Interviewer: What is the target, and where is the site?

Designer: It is an MmcQ/YjbR family DNA-binding protein from Bacteroidales. The site spans a short helical stretch, strands and loops, mixing aromatic and charged side chains. All structures and binding outcomes here are computed predictions, not measurements.

Interviewer: The target sequence is: MNIEEFREYCLSMDGVTEKTPFGKFARRYDSILVFYILDHMFCFVDMDDFTSVTVKSTPEEIAEIRNRHLSVSNPLNQSLRHWIQLNLNGDIPDPEIYTLVQRAYTLVQSKYTPKKNP

The starting antibody Fv is: VH: QVQLQQSGPRLVRPSQTLSLTCAISGDSVSSTSSLWSWIRQSPSRGLEWLGRTYYVSRWTNDYAVSVKSRITVNPDTSRNQFTLQLNSVTPEDTALYYCARYGTGKTPSAGAFDYWGQGTLVTVSS VL: QSALTQPASVSGSPGQSITISCTGTSSNIGTLDIVSWYQQHPDKAPKVLLYEVSKRPSGVSSRFSGSKSGNTASLTISGLQAEDQADYHCSSLDEDAKYVFGGGTKLTVL

Backbone model:
């Protein structure tokens, strides 16, 4: 997949927006494109070096992904409890990457959707 | 050397607008390497970021959710300053108000609020 | 309530090391490494000690160091001196590119 195909996929999900919000705060984030649902991040990529997709997840799911696949990394060179970097063109098929992005979307949407609209 | 000098009234009545000014020397309010913020401090809430204004190809404002409906932060390029307006104040808005610069990663003091005004204690009382 | 949790107070003796914690969430400290620390003496504006978790501005003593693990950032002061008695504040950028602060920690030098 390429960056434009990936962007179109993310933006096709209901309520998704994209921003480059962090560059003005640290130069190393100049090209980080972030996808949001309900004003919360679920996924981000580097627009200038599209070699990975980083998704929000649970510690349990992250452990399962790491057990199944070698093409994973610590996002931003950090050990994060709720994020995993999926390296492209490795042992993770593109359909599984799209599935994990969809799971990230659902995870964040369900966490922040109000149970009852007052 | 960057310096931030605050001015504005120290007593404001409930329901009125709190207005403060931060004059800048040693930098430009329109610098693309600087973001300009208001931060307040109270014993009950500690430091609280309120909002900012900055220029990158256009002027942008960002505000804390807690005050978004009542706050405006405006640059004034002709006087090299920026202002805070906080509408409909209550006694809970009583605090020590600071203006501050956030330096971007392109400067030696990047990545933090590196210059602060002297602070203005604003009391909201009948 | 503060978005980041700091202990209300810590204390130490001259020459010792102390650590102040700052705990957030995956929406701030747990994702971004834009964490900074400020020292504030009475009646003074805060002064930056650290930025980007562990970087020191010019003129800040190497006795101040920072780290981050998971959702928690830490400030460590080694070789504690009387002048270190102050309030210490952590801050982080959040996922909406807004700033959040901790509640502050009062350090007492015994």
């Amino acid at each position: 997949m390429n960056i434009e195909e990936f962007r179109e996929y993310c933006l096709s999900m209901d309520g998704v927006t994209e921003k480059t919000p962090f560059g003005k705060f640290a130069r190393r984030y100049d090209s980080i494109l972030v996808f949001y649902i309900l004003d919360h991040m679920f996924c981000f990529v580097d627009m200038d070096d599209f070699t990975s997709v980083t998704v929000k997840s649970t510690p349990e799911e992250i452990a399962e992904i790491r057990n199944r696949h070698l093409s994973v990394s610590n996002p931003l060179n950090q050990s994060l409890r709720h994020w995993i970097q999926l390296n492209l063109n490795g042992d993770i098929p593109d359909p599984e990457i799209y599935t994990l992005v969809q799971r990230a979307y659902t995870l964040v949407q369900s966490k922040y959707t109000p149970k009852k609209n007052p | 050397q960057v310096q931030l000098q605050q001015s504005g009234p120290r007593l404001v009545r409930p329901s009125q607008t709190l207005s403060l000014t931060c004059a800048i020397s040693g930098d430009s309010v329109s610098s693309t390497s600087s973001l300009w913020s208001w931060i307040r401090q109270s014993p009950s809430r500690g430091l609280e970021w309120l909002g900012r204004t900055y220029y990158v190809s256009r002027w942008t404002n960002d505000y804390a959710v807690s005050v978004k409906s009542r706050i405006t932060v405006n640059p004034d390029t002709s006087r090299n300053q920026f202002t805070l307006q906080l509408n409909s104040v209550t006694p809970e808005d009583t605090a020590l108000y600071y203006c501050a610069r956030y330096g971007t990663g392109k400067t030696p003091s990047a990545g933090a609020f590196d210059y602060w005004g002297q602070g203005t204690l604003v009391t909201v009382s009948s | 309530q503060s978005a980041l949790t700091q202990p209300a107070s810590v204390s130490g003796s001259p020459g010792q090391s102390i650590t102040i914690s700052c705990t957030g969430t995956s929406s701030n400290i747990g994702t971004l490494d834009i964490v900074s620390w400020y020292q504030q003496h009475p009646d003074k504006a805060p002064k930056v000690l650290l930025y980007e978790v562990s970087k020191r501005p010019s003129g800040v003593s190497s006795r101040f160091s920072g780290s981050k693990s998971g959702n928690t950032a830490s400030l460590t002061i080694s070789g504690l001196q009387a002048e270190d008695q102050a309030d210490y504040h952590c801050s982080s950028l959040d996922e909406d590119a807004k700033y959040v602060f901790g509640g502050g920690t009062k350090l007492t030098v015994l």

Numbering runs sequentially along each chain. Binder residues carry VH or VL, and the others belong to the target. Is the mutant with VH Y102L and VL D33K worse at binding than the start?

Designer: Yes, it's predicted to be far worse. In the start, VH Y102 in CDR-H3 rests against F25 and hydrogen-bonds to its backbone, while VL D33 in CDR-L1 grazes R28, Y29 and Q78. The mutant has no reliable placement. Lysine near R28 may be repelled, but the two mutations aren't separated here.

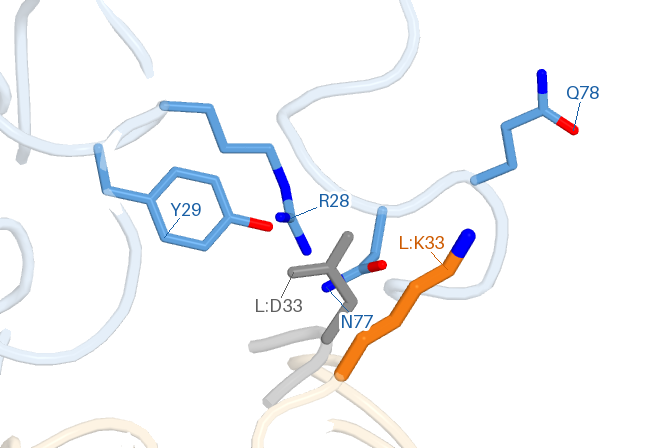
VL D33K near target R28, Y29 and Q78, with the old side chain gray, the new one orange and target residues blue. Here and below, any dashes link polar atoms that lie close in one sampled model; some don't hold up in repeat predictions, and the text doesn't count them.

Interviewer: What's the likely effect of VL T31Y?

Designer: Likely a large loss in binding. The CDR-L1 threonine hydrogen-bonds to W83. Tyrosine would put its hydroxyl much farther out, but the modelled complex is too uncertain to show what goes amiss.

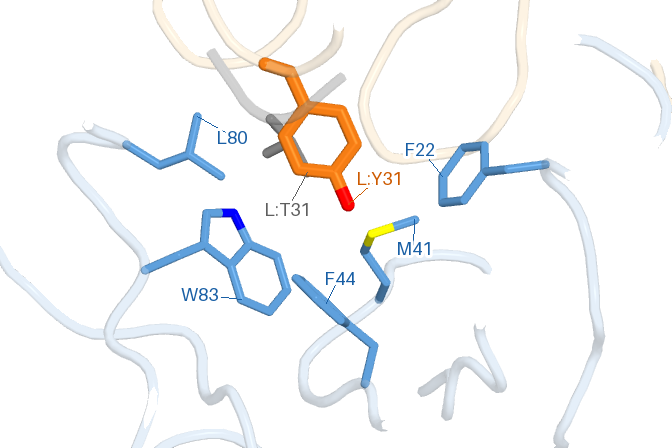
VL T31Y with target F22, M41, F44, L80 and W83.

Interviewer: In what direction, if any, would VH V56D move binding?

Designer: Upward, by prediction, making this the running best. The CDR-H2 valine has no lasting contact, whereas aspartate lies against K24, whose positive charge plausibly suits it. The gain comes although VH Y102 loses its hydrogen bond to F25.

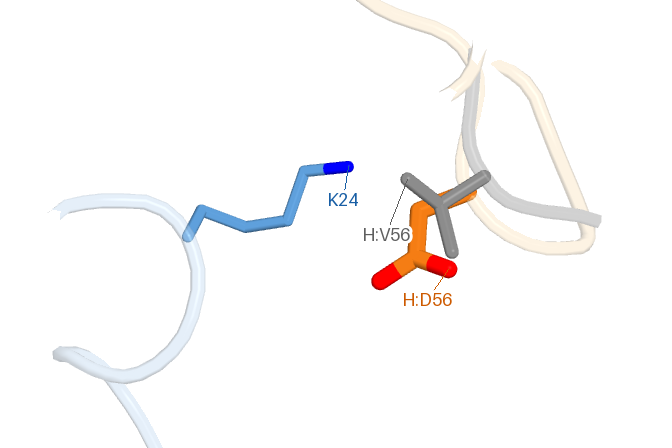
VH V56D with target K24.

Interviewer: Is it true that VL I34V would leave binding unaffected?

Designer: No, predicted binding drops sharply. This CDR-L1 isoleucine sits against F25 and Y29, and with valine no dependable arrangement emerges. Valine is just one carbon smaller, which suggests that a close fit matters here.

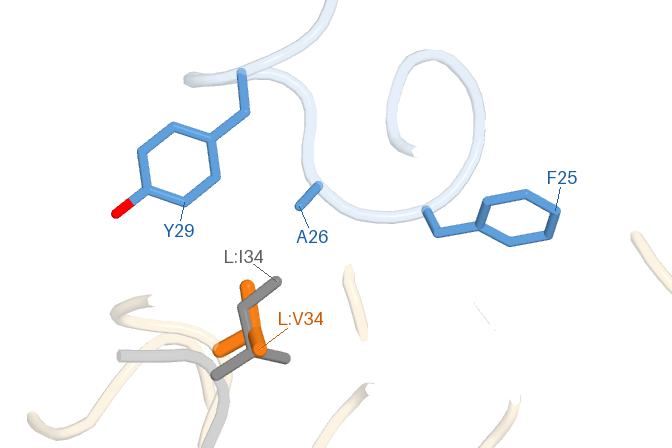
VL I34V with target F25, A26 and Y29.

Interviewer: Should VH Y102D be considered a downgrade from the running best?

Designer: No, it's predicted to be a lateral move, so tyrosine stays. Its ring leans on F25, which aspartate hardly reaches. That ring contact seems dispensable.

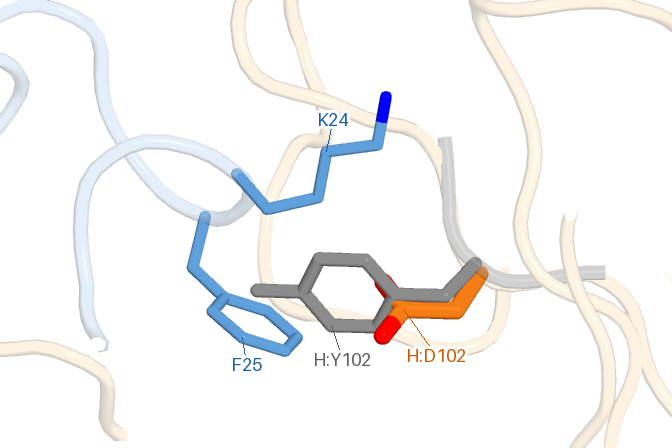
VH Y102D with target K24 and F25.

Interviewer: Assume VH Y102L and VL A97S are introduced. Is binding predicted to drop?

Designer: No, it's predicted to rise, and both carry forward. Leucine keeps the F25 contact. In CDR-L3, alanine touches F22 and F25, while serine keeps F25 and hydrogen-bonds to the P21 backbone. VH D56 and VH T104 slip off K24. Neither mutation earns sole credit, but leucine's acceptance here casts suspicion on VL D33K in the earlier pair.

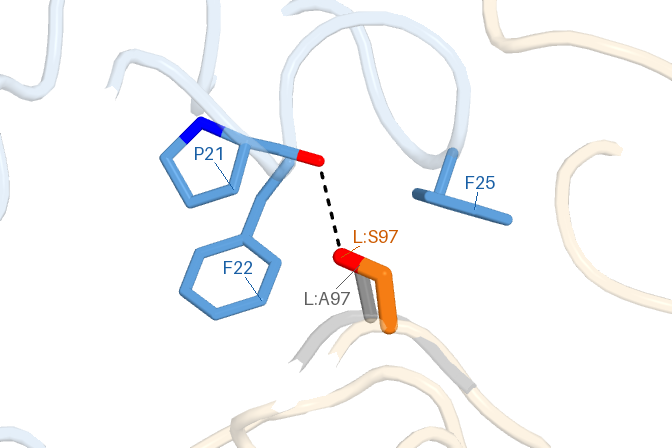
VL A97S with target P21, F22 and F25.

Interviewer: Is the mutant with VL T31F and VL Y99W worse at binding than the running best?

Designer: No, it's predicted to be better and becomes the running best. Threonine touches M41 and W83. Phenylalanine gives up the W83 hydrogen bond but adds F22, F44 and L80. In CDR-L3, tryptophan meets F25 as tyrosine does, and elsewhere VL E52 loses its salt bridge to R28. Filling the hydrophobic patch is a plausible reason for the gain, though either mutation may contribute.

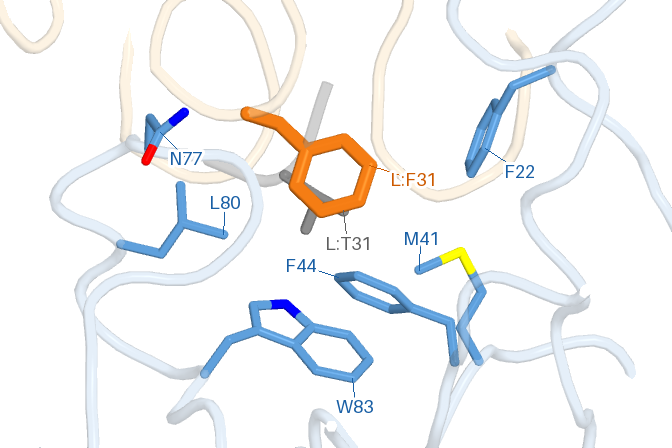
VL T31F with target F22, M41, F44, L80 and W83.

Interviewer: What's the likely effect of VL F31Y with VL D96Q?

Designer: Likely a large loss in binding. Phenylalanine occupies that patch and VL D96 in CDR-L3 hydrogen-bonds to H40, but the mutant can't be placed with confidence. Both mutants with VL Y31 fare badly, so burying its hydroxyl may be costly. The glutamine could also hurt.

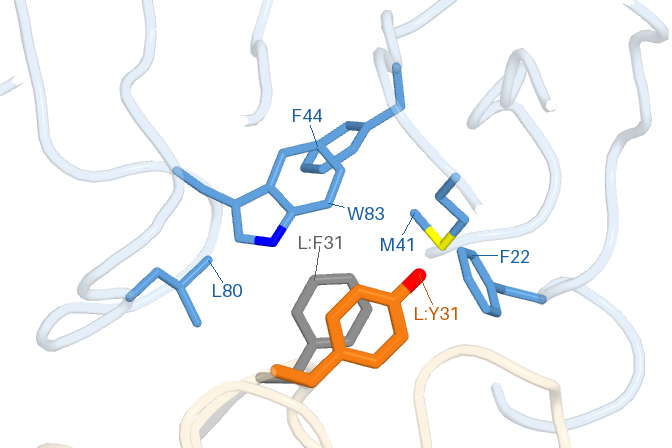
VL F31Y with target F22, M41, F44, L80 and W83.

Interviewer: Which way, if any, would VH L102I move binding?

Designer: It stays put in the prediction. These equally sized hydrophobic side chains both rest on F25, and leucine is kept.

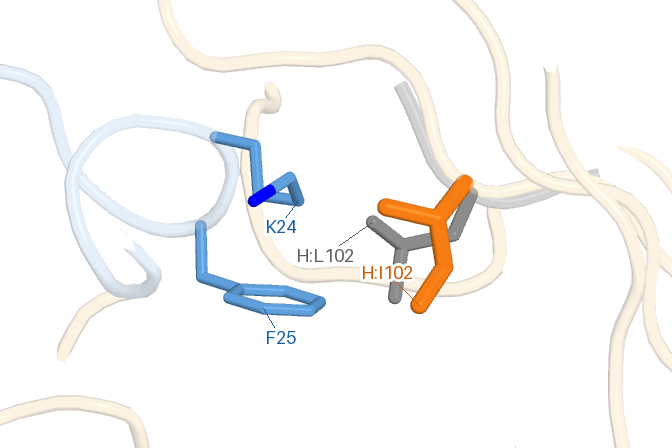
VH L102I with target K24 and F25.

Interviewer: Would VL D33T with VL L93Y leave binding unaffected?

Designer: No, computed binding falls steeply. VL D33 now makes a salt bridge to R28 and a hydrogen bond to Q78. Threonine loses both, though it adds a hydrogen bond to Y29. In CDR-L3, tyrosine retains leucine's contacts with F22 and F25, while VL F31 loses F44. The missing charge may matter, as may the added bulk.

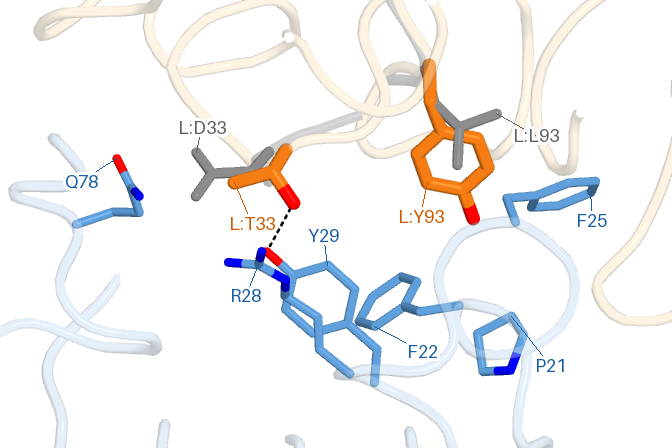
VL D33T and VL L93Y with target F22, F25, R28, Y29 and Q78.

Interviewer: Should we count VL G30Y as a downgrade?

Designer: Yes, a predicted downgrade. The CDR-L1 glycine only skims Q78 and L80. Tyrosine lies along Q78, S79 and L80 and gains hydrogen bonds, but VL D33 loses its bond to Q78 and VL E95 stops pressing against W83. Disturbing those neighbours may outweigh the new contacts.

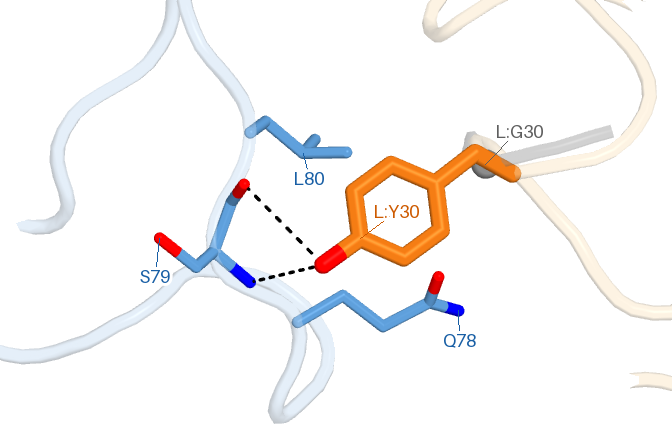
VL G30Y with target Q78, S79 and L80.

Interviewer: Suppose VH L35I is introduced. Is binding predicted to drop?

Designer: No, it's predicted to stay level, and leucine remains. Either side chain at this CDR-H1 position meets K24 and F25. The bond from VL D33 to Q78 disappears here too, so that loss alone seems tolerable.

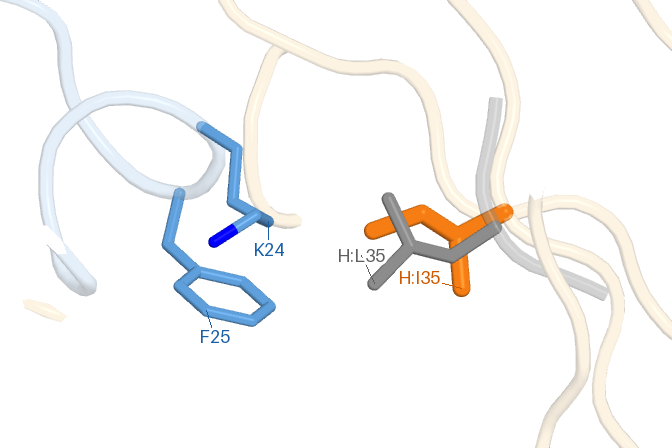
VH L35I with target K24 and F25.

Interviewer: Is the mutant with VL F31L and VL E95R worse at binding than the running best?

Designer: Yes, far worse in the prediction. Leucine gives up phenylalanine's broad contact and merely brushes L76, Q78 and L80. In CDR-L3, glutamate forms a salt bridge with K56 and a hydrogen bond with W83, whereas arginine sets a positive charge beside K56. Either change could be responsible.

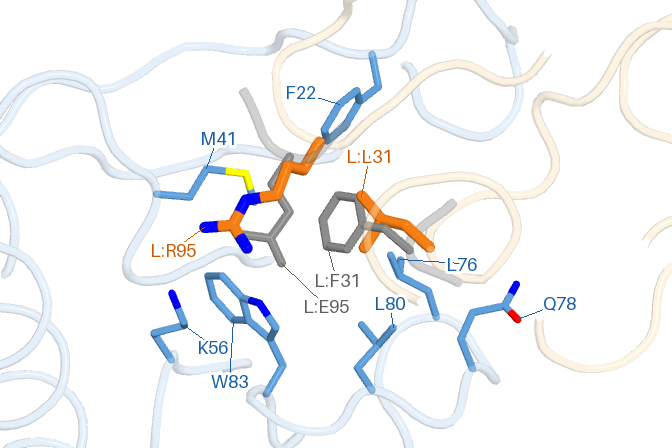
VL F31L and VL E95R with target F22, M41, K56, L80 and W83.

Interviewer: What's the likely effect of VL L93P with VL S97R?

Designer: Likely no real change, so neither is kept. Proline loses leucine's hold on F22 and F25. Arginine lies against P21 and F22, which serine now scarcely reaches, but approaches the like charges of K19 and K24. A new salt bridge from VH D56 to K24 might compensate, though the contacts don't fully explain the tie.

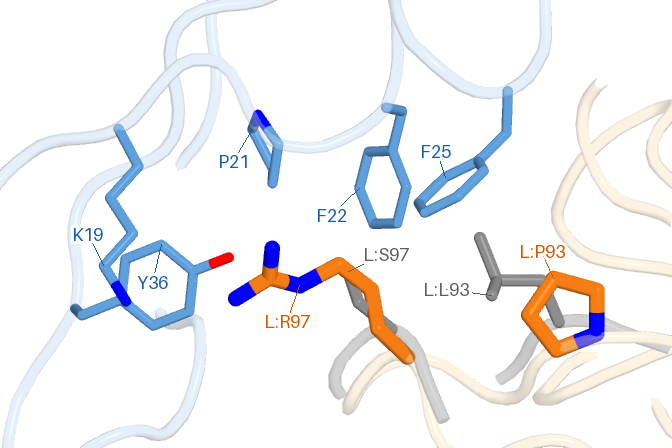
VL S97R and VL L93P with target K19, P21, F22 and F25.

Interviewer: In what direction, if any, would VL E52Y with VL E95W move binding?

Designer: Far downward, as modelled. Tyrosine in CDR-L2 keeps glutamate's A26 contact and adds a hydrogen bond to the F25 backbone. Tryptophan touches M41 and W83 but forfeits the K56 salt bridge and W83 hydrogen bond, and VL D96 loses H40. Removing acids beside a basic surface may be the cost, though neither mutation is isolated.

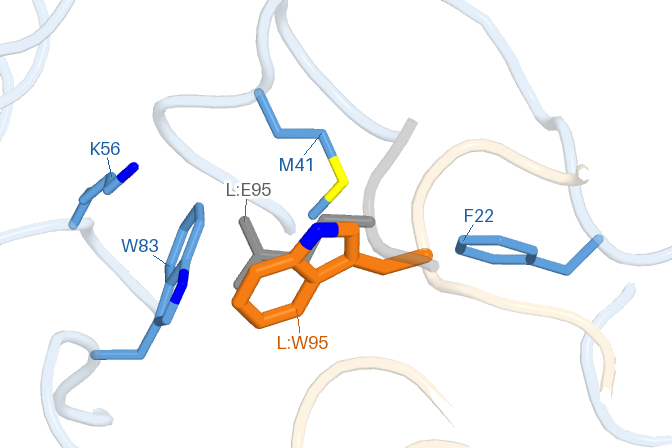
VL E95W with target F22, M41, K56 and W83.

Interviewer: Is it true that VH G111T with VL D33V would leave binding unaffected?

Designer: No, binding is expected to drop heavily. Threonine in CDR-H3 presses on F25, which glycine only grazes. Valine stays against R28 and keeps the backbone bond to Y29, but lacks aspartate's salt bridge and Q78 bond. VL E52 pairs with R28 instead. Losing the aspartate is a recurring suspect, although crowding by threonine is also possible.

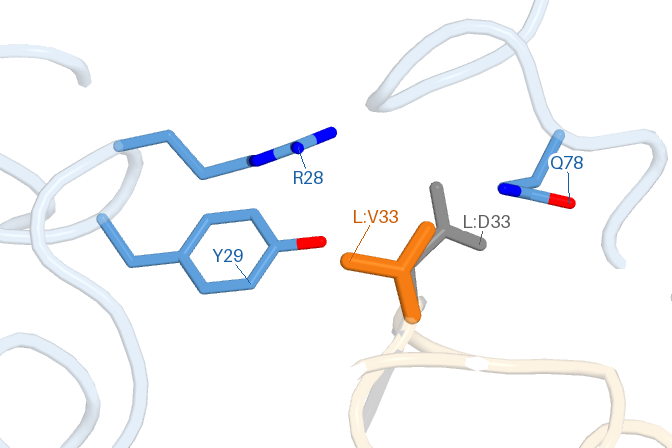
VL D33V with target R28, Y29 and Q78.

Interviewer: Which design is best overall?

Designer: The one carrying VH V56D and VH Y102L with VL T31F, VL A97S and VL Y99W. It is predicted to bind far better than the start, with a confidently modelled interface.

Its sequence is: VH: QVQLQQSGPRLVRPSQTLSLTCAISGDSVSSTSSLWSWIRQSPSRGLEWLGRTYYDSRWTNDYAVSVKSRITVNPDTSRNQFTLQLNSVTPEDTALYYCARLGTGKTPSAGAFDYWGQGTLVTVSS VL: QSALTQPASVSGSPGQSITISCTGTSSNIGFLDIVSWYQQHPDKAPKVLLYEVSKRPSGVSSRFSGSKSGNTASLTISGLQAEDQADYHCSSLDEDSKWVFGGGTKLTVL

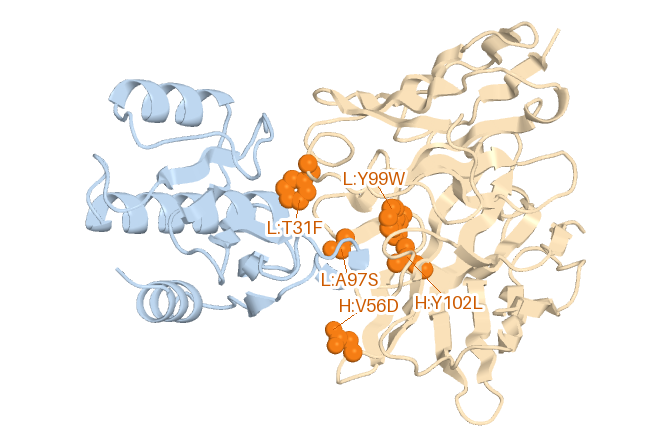
The whole final complex, with the target pale blue, the binder pale orange and side chains that differ from the start as orange spheres.

Interviewer: So what does this target want from a binder?

Designer: The predictions favor a snug hydrophobic centre bordered by acids, mostly supplied by VL. Phenylalanine suits VL position 31, against F22, M41, F44, L80 and W83. Around F25 sit VL I34, VL L93 and VL W99, with the isoleucine sensitive even to trimming. VH positions 35 and 102 are more forgiving, both accepting leucine or isoleucine.

At the edges, the predictions favor VL D33 beside R28, VL E95 beside K56, and VH D56 near K24, although that last contact comes and goes. The case for the two VL acids rests on paired mutations, so it is less certain. Avoid removing or reversing those charges, putting tyrosine at VL position 30 or 31, or shortening VL I34.